Client: The target is the pectinesterase inhibitor domain-containing protein from Lactuca virosa.

Target sequence: MTSLSFTKIFFFFLITLLSSISNVYSSPPYEFVNQVCSKQDNPNLCLEVLKSDSRSEFAQNITIVTQIAVDFAVKNATKTRDYFRGVTAGPPGVMKSLSDCMDAYNNTITSLKICMSEDDCSLTSYDIHSAGDEVKRCQDIVDSNGAHGSFITSINTIIENVCWLCESLASLMCKD

Starting minibinder sequence: SLKEGVKDFFNLTDEQTDAIFKIIDEASEDDDKLKELKEEAEEIIGNPSVSYFGKELVEAVVFIVEEERQ

Predicted starting complex, target first:
Amino acid sequence: MTSLSFTKIFFFFLITLLSSISNVYSSPPYEFVNQVCSKQDNPNLCLEVLKSDSRSEFAQNITIVTQIAVDFAVKNATKTRDYFRGVTAGPPGVMKSLSDCMDAYNNTITSLKICMSEDDCSLTSYDIHSAGDEVKRCQDIVDSNGAHGSFITSINTIIENVCWLCESLASLMCKD
Amino acid sequence: SLKEGVKDFFNLTDEQTDAIFKIIDEASEDDDKLKELKEEAEEIIGNPSVSYFGKELVEAVVFIVEEERQ
């Protein structure tokens, strides 16, 4: 009885805190970000990624918005690679996957770090697409080793969706 | 560690992390608590008021519990 109520209360409280950080009313800031994100496949992911960075408050052009999303992707892919490097024990399928997933994430990070330095926005989009493909390669390895549905799968799902967001935003740079 | 990985990836406080891993530990050892966890997770994931990262955290918690039980 107590643990049932406790579990429900803690999950609800924890999730409500995450929600309220992202969308309590605000002054006119974020008008451009709100407009851009309303057009994305996942508007909530877009808003949560962009609003995690104070540069989004008064951003007025798609290039800075894309840079913010790419910076978010680099940060979280880097955290992920560093997490894999530090894992010393776990289920056999996870342990088997770590080396190849670290290599995949190194490639993801490299592609994301160079994408905004490209002279051509289609090369930017190609670099981001390649980064997402390397995350998919890690998940394919995880699946082949029988570790589907692990914490790695959760991370890979999130990073793939962030890469998709970055790629979608980069395509808007091509349209002015 | 897994606990630190979850904390860092989702940008959680120590208190939030401890609460989550208490739920994970309990649901890993008790079939009734696993059932409660899965039912609550479905409600949260289906709730449009919950943030994207909030839903992904709940899904990650369920995956971790299921992996710990195997």

Consultant: The structures and binding outcomes we discuss are all computed predictions, not measurements.

Client: After Glu59 to Asp, in the binder's fourth helix, how well does it bind?

Consultant: Probably far less well. Glu59 only grazes target Ser154, yet with the shorter Asp the binder cannot be placed confidently. That light contact doesn't explain the loss. The starting sequence remains the working design.

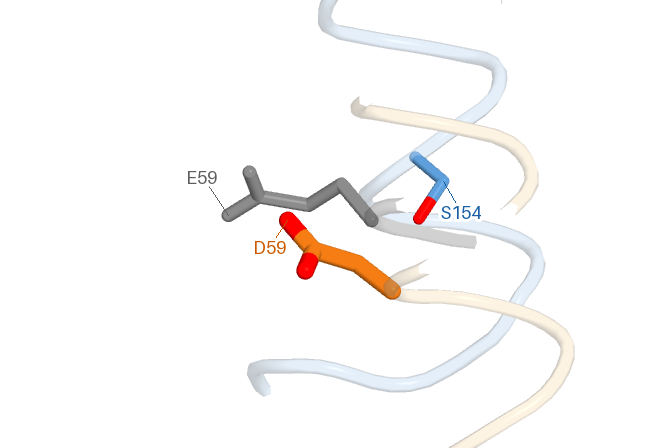
Glu59 to Asp near target Ser154, with the old side chain gray, the new one orange and the target blue. Only one of the repeated predictions is pictured each time, with dashes for its possible hydrogen bonds; the text goes by what most predictions agree on, which may be fewer bonds.

Client: Is binding preserved with Phe53 to Gly, in the same helix?

Consultant: No, predicted binding falls sharply, so Phe53 stays. Its ring rests against target Leu45, Glu48, Val49, Phe72 and Ile158. Glycine presumably leaves that largely hydrophobic patch unfilled, and no reliable arrangement emerges.

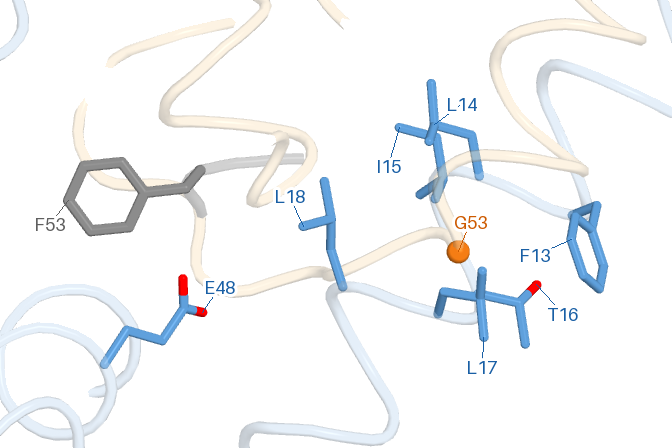
Phe53 to Gly, overlaid on the earlier pose, with target Phe13 through Leu18 and Glu48.

Client: Should Glu40 to Lys, in the third helix, count as a gain of binding?

Consultant: Yes, it is predicted to gain, and it enters the working design. Glu40 lies against target Lys8 and Phe11, while Lys40 has no consistent partner. Reversing the charge may discourage association with the target's N-terminal stretch, but the contacts leave the benefit unexplained.

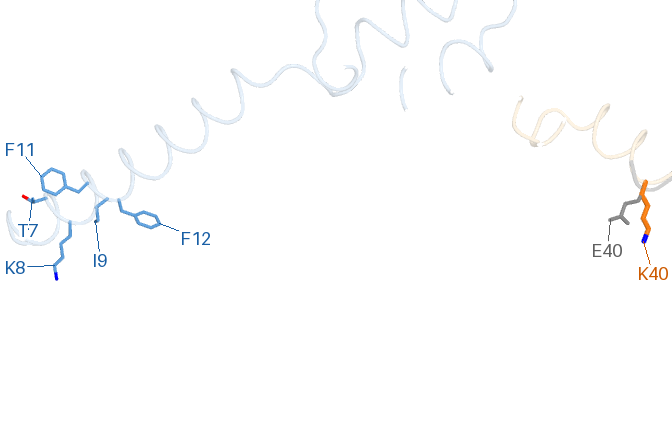
Glu40 to Lys, with target Lys8, Phe11 and their neighbors.

Client: How well does it bind after Phe63 to Gly, in the fourth helix?

Consultant: Probably better, so Gly63 is carried forward. The ring's contact with target Gly149 gives way to a backbone hydrogen bond with target Ser150. Removing bulk may let the helix sit closer.

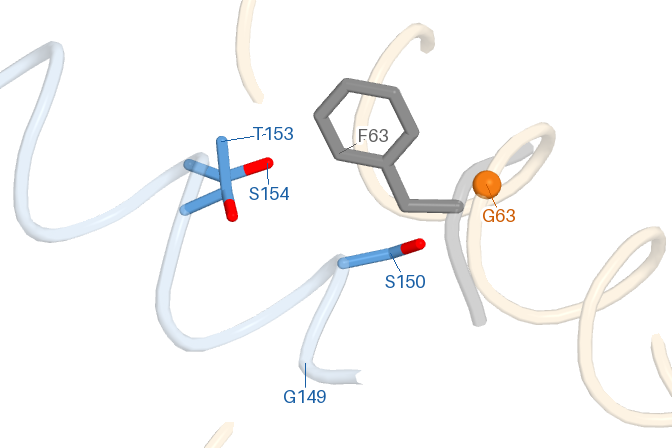
Phe63 to Gly, with target Gly149, Ser150, Thr153 and Ser154.

Client: Does binding survive Glu56 to Asp, also in that helix?

Consultant: It is predicted to drop steeply, so Glu56 stays. Both residues touch target Ile158, but the binder shifts, losing the Gly63 bond as its Glu67 meets target Pro91. The shorter chain may hold its charge awkwardly near hydrophobic Ile158.

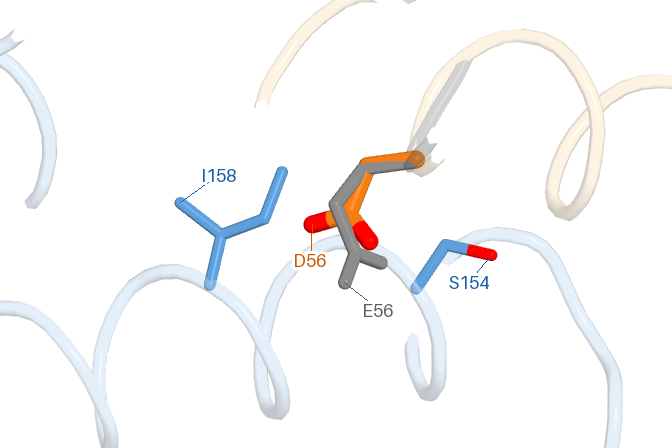
Glu56 to Asp near target Ser154 and Ile158, with the old binder overlaid on the new pose.

Client: Is Val50 to Ala, in the loop before that helix, a gain?

Consultant: No, the modelled effect is neutral, and the working design is unchanged. Val50 has no lasting contact and Ala50 only brushes target Asn44, so little seems to depend on this side chain.

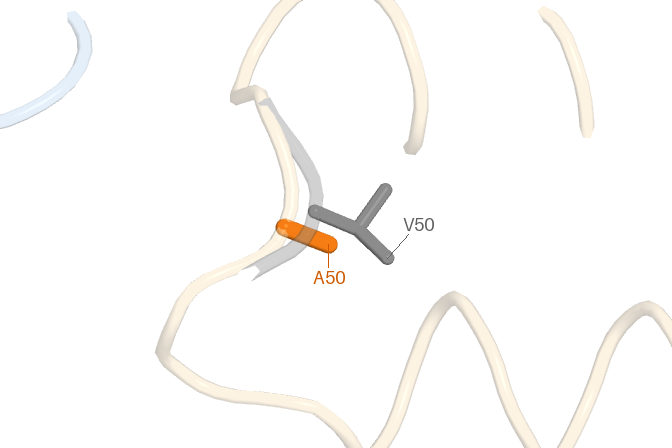
Val50 to Ala, with no target residue close enough to show.

Client: After Glu59 to Gln, how well does it bind?

Consultant: Probably about as well as before, and Glu59 stays. Neither residue engages the target steadily. The charge appears dispensable, and length may matter more, although the Asp trial uses an earlier design.

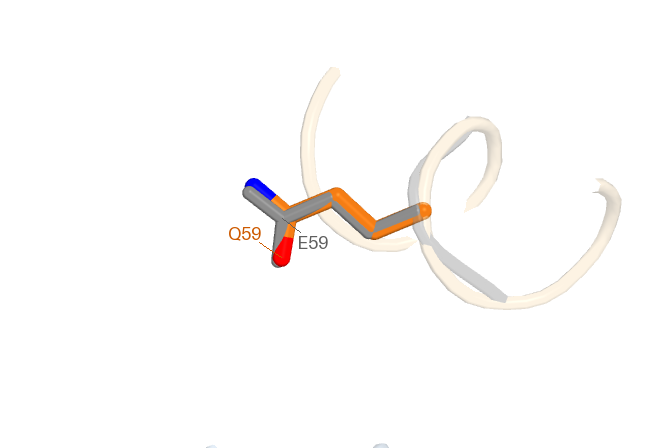
Glu59 to Gln, with no target residue within drawing range.

Client: Is binding preserved with Ser51 to Lys, in the loop?

Consultant: No, it is predicted to be much weaker, so Ser51 stays. Serine skims target Glu48, whereas lysine presses against it. The binder shifts, separating its Tyr52 from target Asn42 and its Phe53 from target Ile158. Any charge attraction seems outweighed by disturbing those aromatic neighbors.

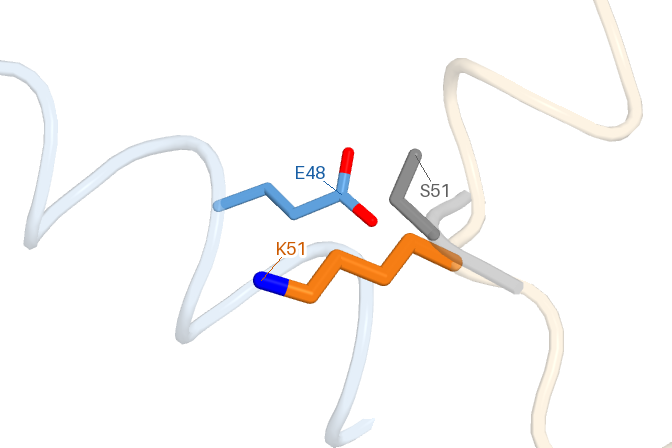
Ser51 to Lys beside target Glu48.

Client: Should Pro48 to Lys, in the same loop, be considered a gain?

Consultant: No, computed binding is about the same, and Pro48 stays. A faint contact with target Asn44 disappears, as does the Gly63 bond, while binder Tyr52 reaches target Ile158. These changes may offset each other.

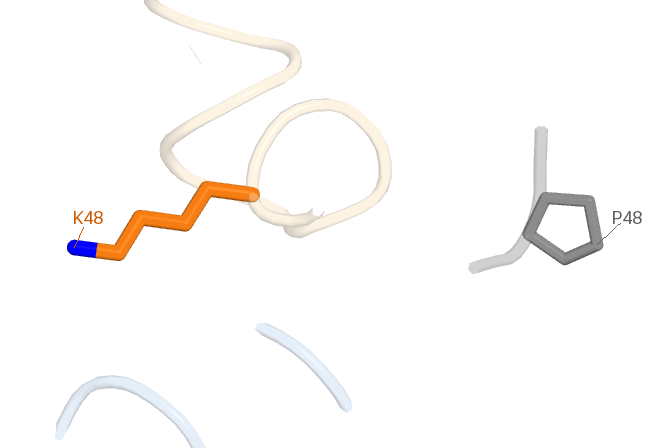
Pro48 to Lys, with the old binder overlaid on the new pose and no target residue nearby.

Client: How does binding fare after Glu67 to Pro, late in the fourth helix?

Consultant: It is probably weaker, so Glu67 stays. Glutamate lies against target His148 and Gly149 and hydrogen bonds to the latter's backbone. Proline merely grazes target His148 and Ser150. Its side chain cannot supply that bond, and it may also distort the helix.

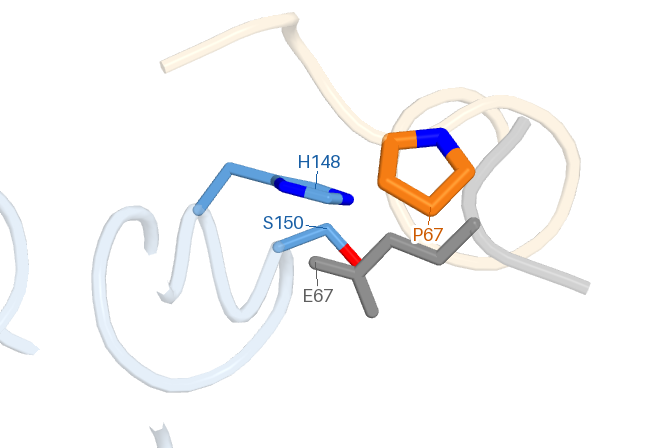
Glu67 to Pro near target His148 and Ser150, with the old binder overlaid on the new pose.

Client: Is binding preserved with Phe9 to Gln, in the first helix, plus Phe53 to Tyr?

Consultant: No, the predicted loss is large, and neither is kept. Gln9 retains target Phe151 and Ile155 but loses Ile158 and Ile159. Tyr53 loses target Leu45 and Val49, and the Gly63 bond goes too. Both mutations bring polar groups to hydrophobic surfaces, so either could be responsible.

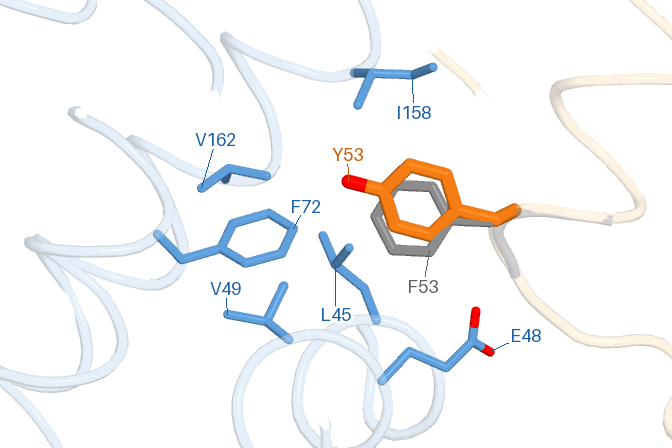
Phe53 to Tyr, with target Leu45, Glu48, Val49, Phe72, Ile158 and Val162.

Client: Does Ser1 to Glu, at the binder's tip, with Phe9 to Met give a gain?

Consultant: No, the pair is expected to lose binding and is set aside. Position 1 brushes target Tyr83 either way. Met9 misses target Ile158 and Ile159, and the Gly63 bond is lost. Hydrophobicity without the ring's shape may be insufficient, though this trial doesn't isolate that.

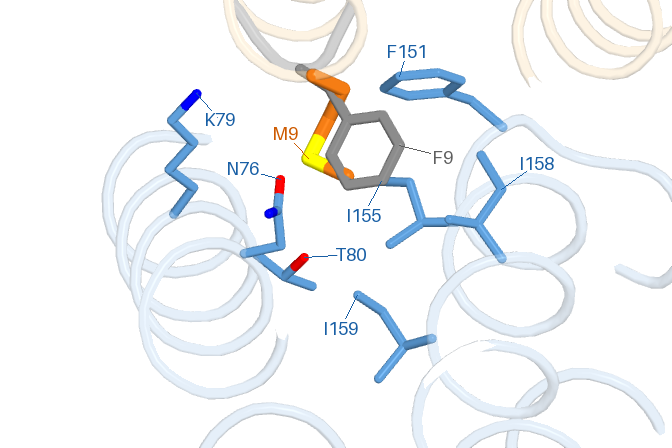
Phe9 to Met, with target residues including Phe151, Ile155, Ile158 and Ile159.

Client: After Pro48 to Asp and Glu67 to Ser, how well does it bind?

Consultant: Probably far less well, so neither is adopted. Neither new residue holds a target contact, and the Gly63 bond disappears, although binder Val50 gains a backbone hydrogen bond to target Asn44. Serine may be too short to reach target His148 and Gly149, but Asp48 could also contribute.

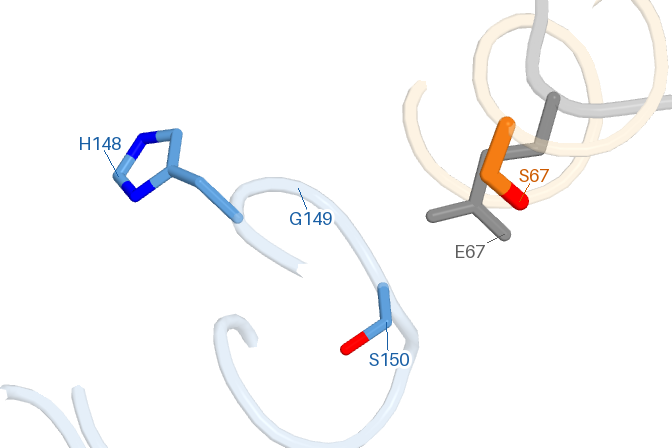
Glu67 to Ser, with target His148, Gly149 and Ser150.

Client: Is binding preserved with Asp8 to Asn and Phe9 to Val, both in the first helix?

Consultant: No, modelled binding is reduced, and the working design stands. Asn8 keeps the backbone hydrogen bond to target Lys79, but binder Asn11 loses its bond to that lysine, and the Gly63 bond also goes. Val9 falls short of target Ile158 and Ile159. Lost charge and lost bulk are both plausible causes.

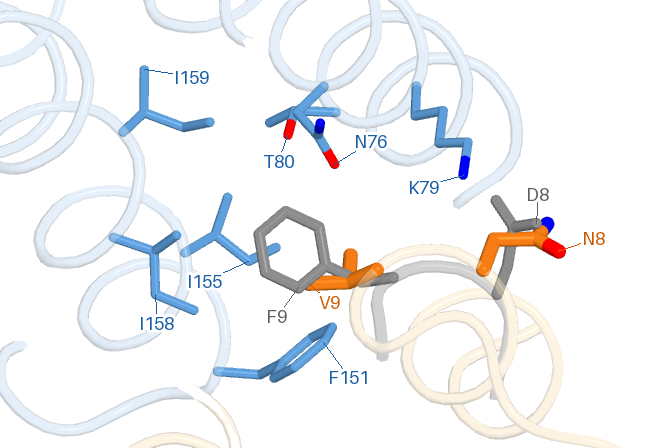
Asp8 to Asn and Phe9 to Val, with target residues including Lys79, Ile158 and Ile159.

Client: Should Phe9 to Glu with Pro48 to Gly count as a gain?

Consultant: No, predicted binding is far worse, and both are dropped. The binder has no dependable placement. Glutamate would put a charge where Phe9 meets hydrophobic residues, and glycine may loosen the loop near target Asn44, but their effects can't be separated.

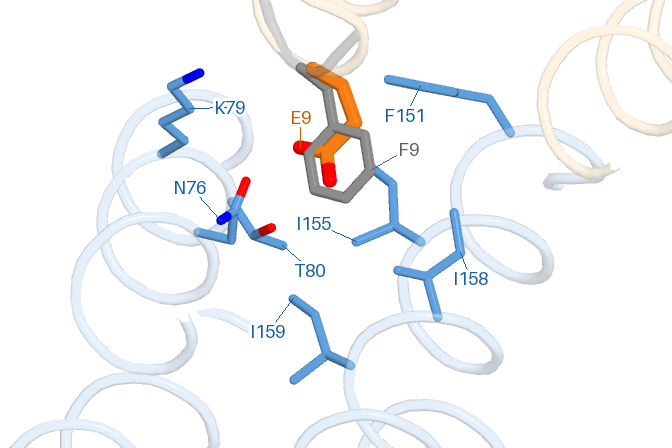
Phe9 to Glu, overlaid on the earlier pose, with target residues including Phe151, Ile155, Ile158 and Ile159.

Client: How well does it bind after Val50 to Ala together with Ala60 to Leu, in the fourth helix?

Consultant: Probably better, and both join the working design. Ala60 scarcely reaches target Ser154, whereas leucine nestles against Ser150, Phe151 and Ser154. Binder Pro48 and Ala50 form backbone hydrogen bonds to target Asn44, and binder Ser51 bonds to target Glu48. Since Val50 to Ala alone looks neutral, leucine filling spare space is the likelier cause, though the two may cooperate.

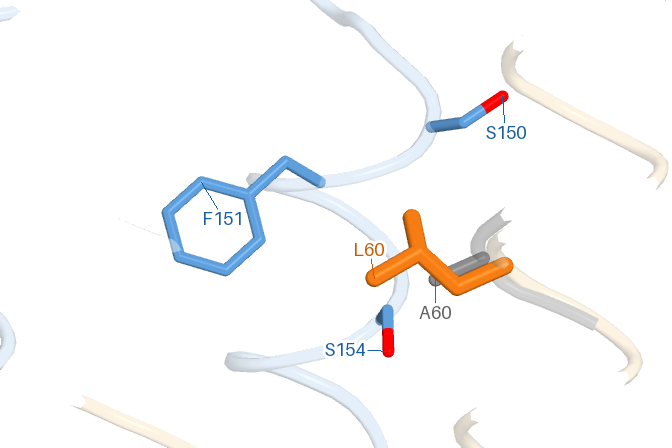
Ala60 to Leu, with target Ser150, Phe151 and Ser154.

Client: Which design comes out best overall?

Consultant: The one combining Glu40 to Lys, Val50 to Ala, Ala60 to Leu and Phe63 to Gly. It is predicted to bind far better than the start, with a confidently modelled interface.

Final sequence: SLKEGVKDFFNLTDEQTDAIFKIIDEASEDDDKLKELKEKAEEIIGNPSASYFGKELVELVVGIVEEERQ

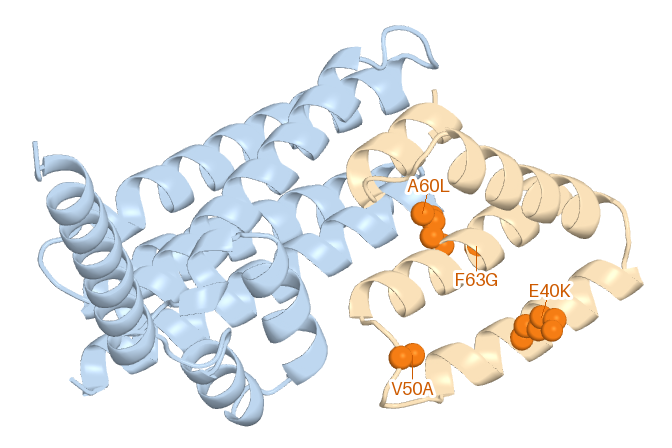
The final complex, with the target pale blue, the binder pale orange and the mutated side chains as orange spheres.

Client: What does this target want from a binder?

Consultant: The predictions favor hydrophobic coverage of its helices: phenylalanine at binder position 9 against target Phe151, Ile155, Ile158 and Ile159, another at 53 against target Leu45, Val49 and Phe72, and probably leucine at 60. The case for Phe9 rests on paired mutations.

Around that core, they favor long glutamates at binder positions 56 and 67, a small serine at 51 and glycine at 63. Hydrogen bonds to target Asn44, Glu48, Lys79 and Ser150 complete the interface, along with one from binder Tyr52 to target Asn161.

They disfavor shrinking either core phenylalanine or making it polar, shortening Glu56 or Glu59 to Asp, placing lysine at 51 and putting proline at 67.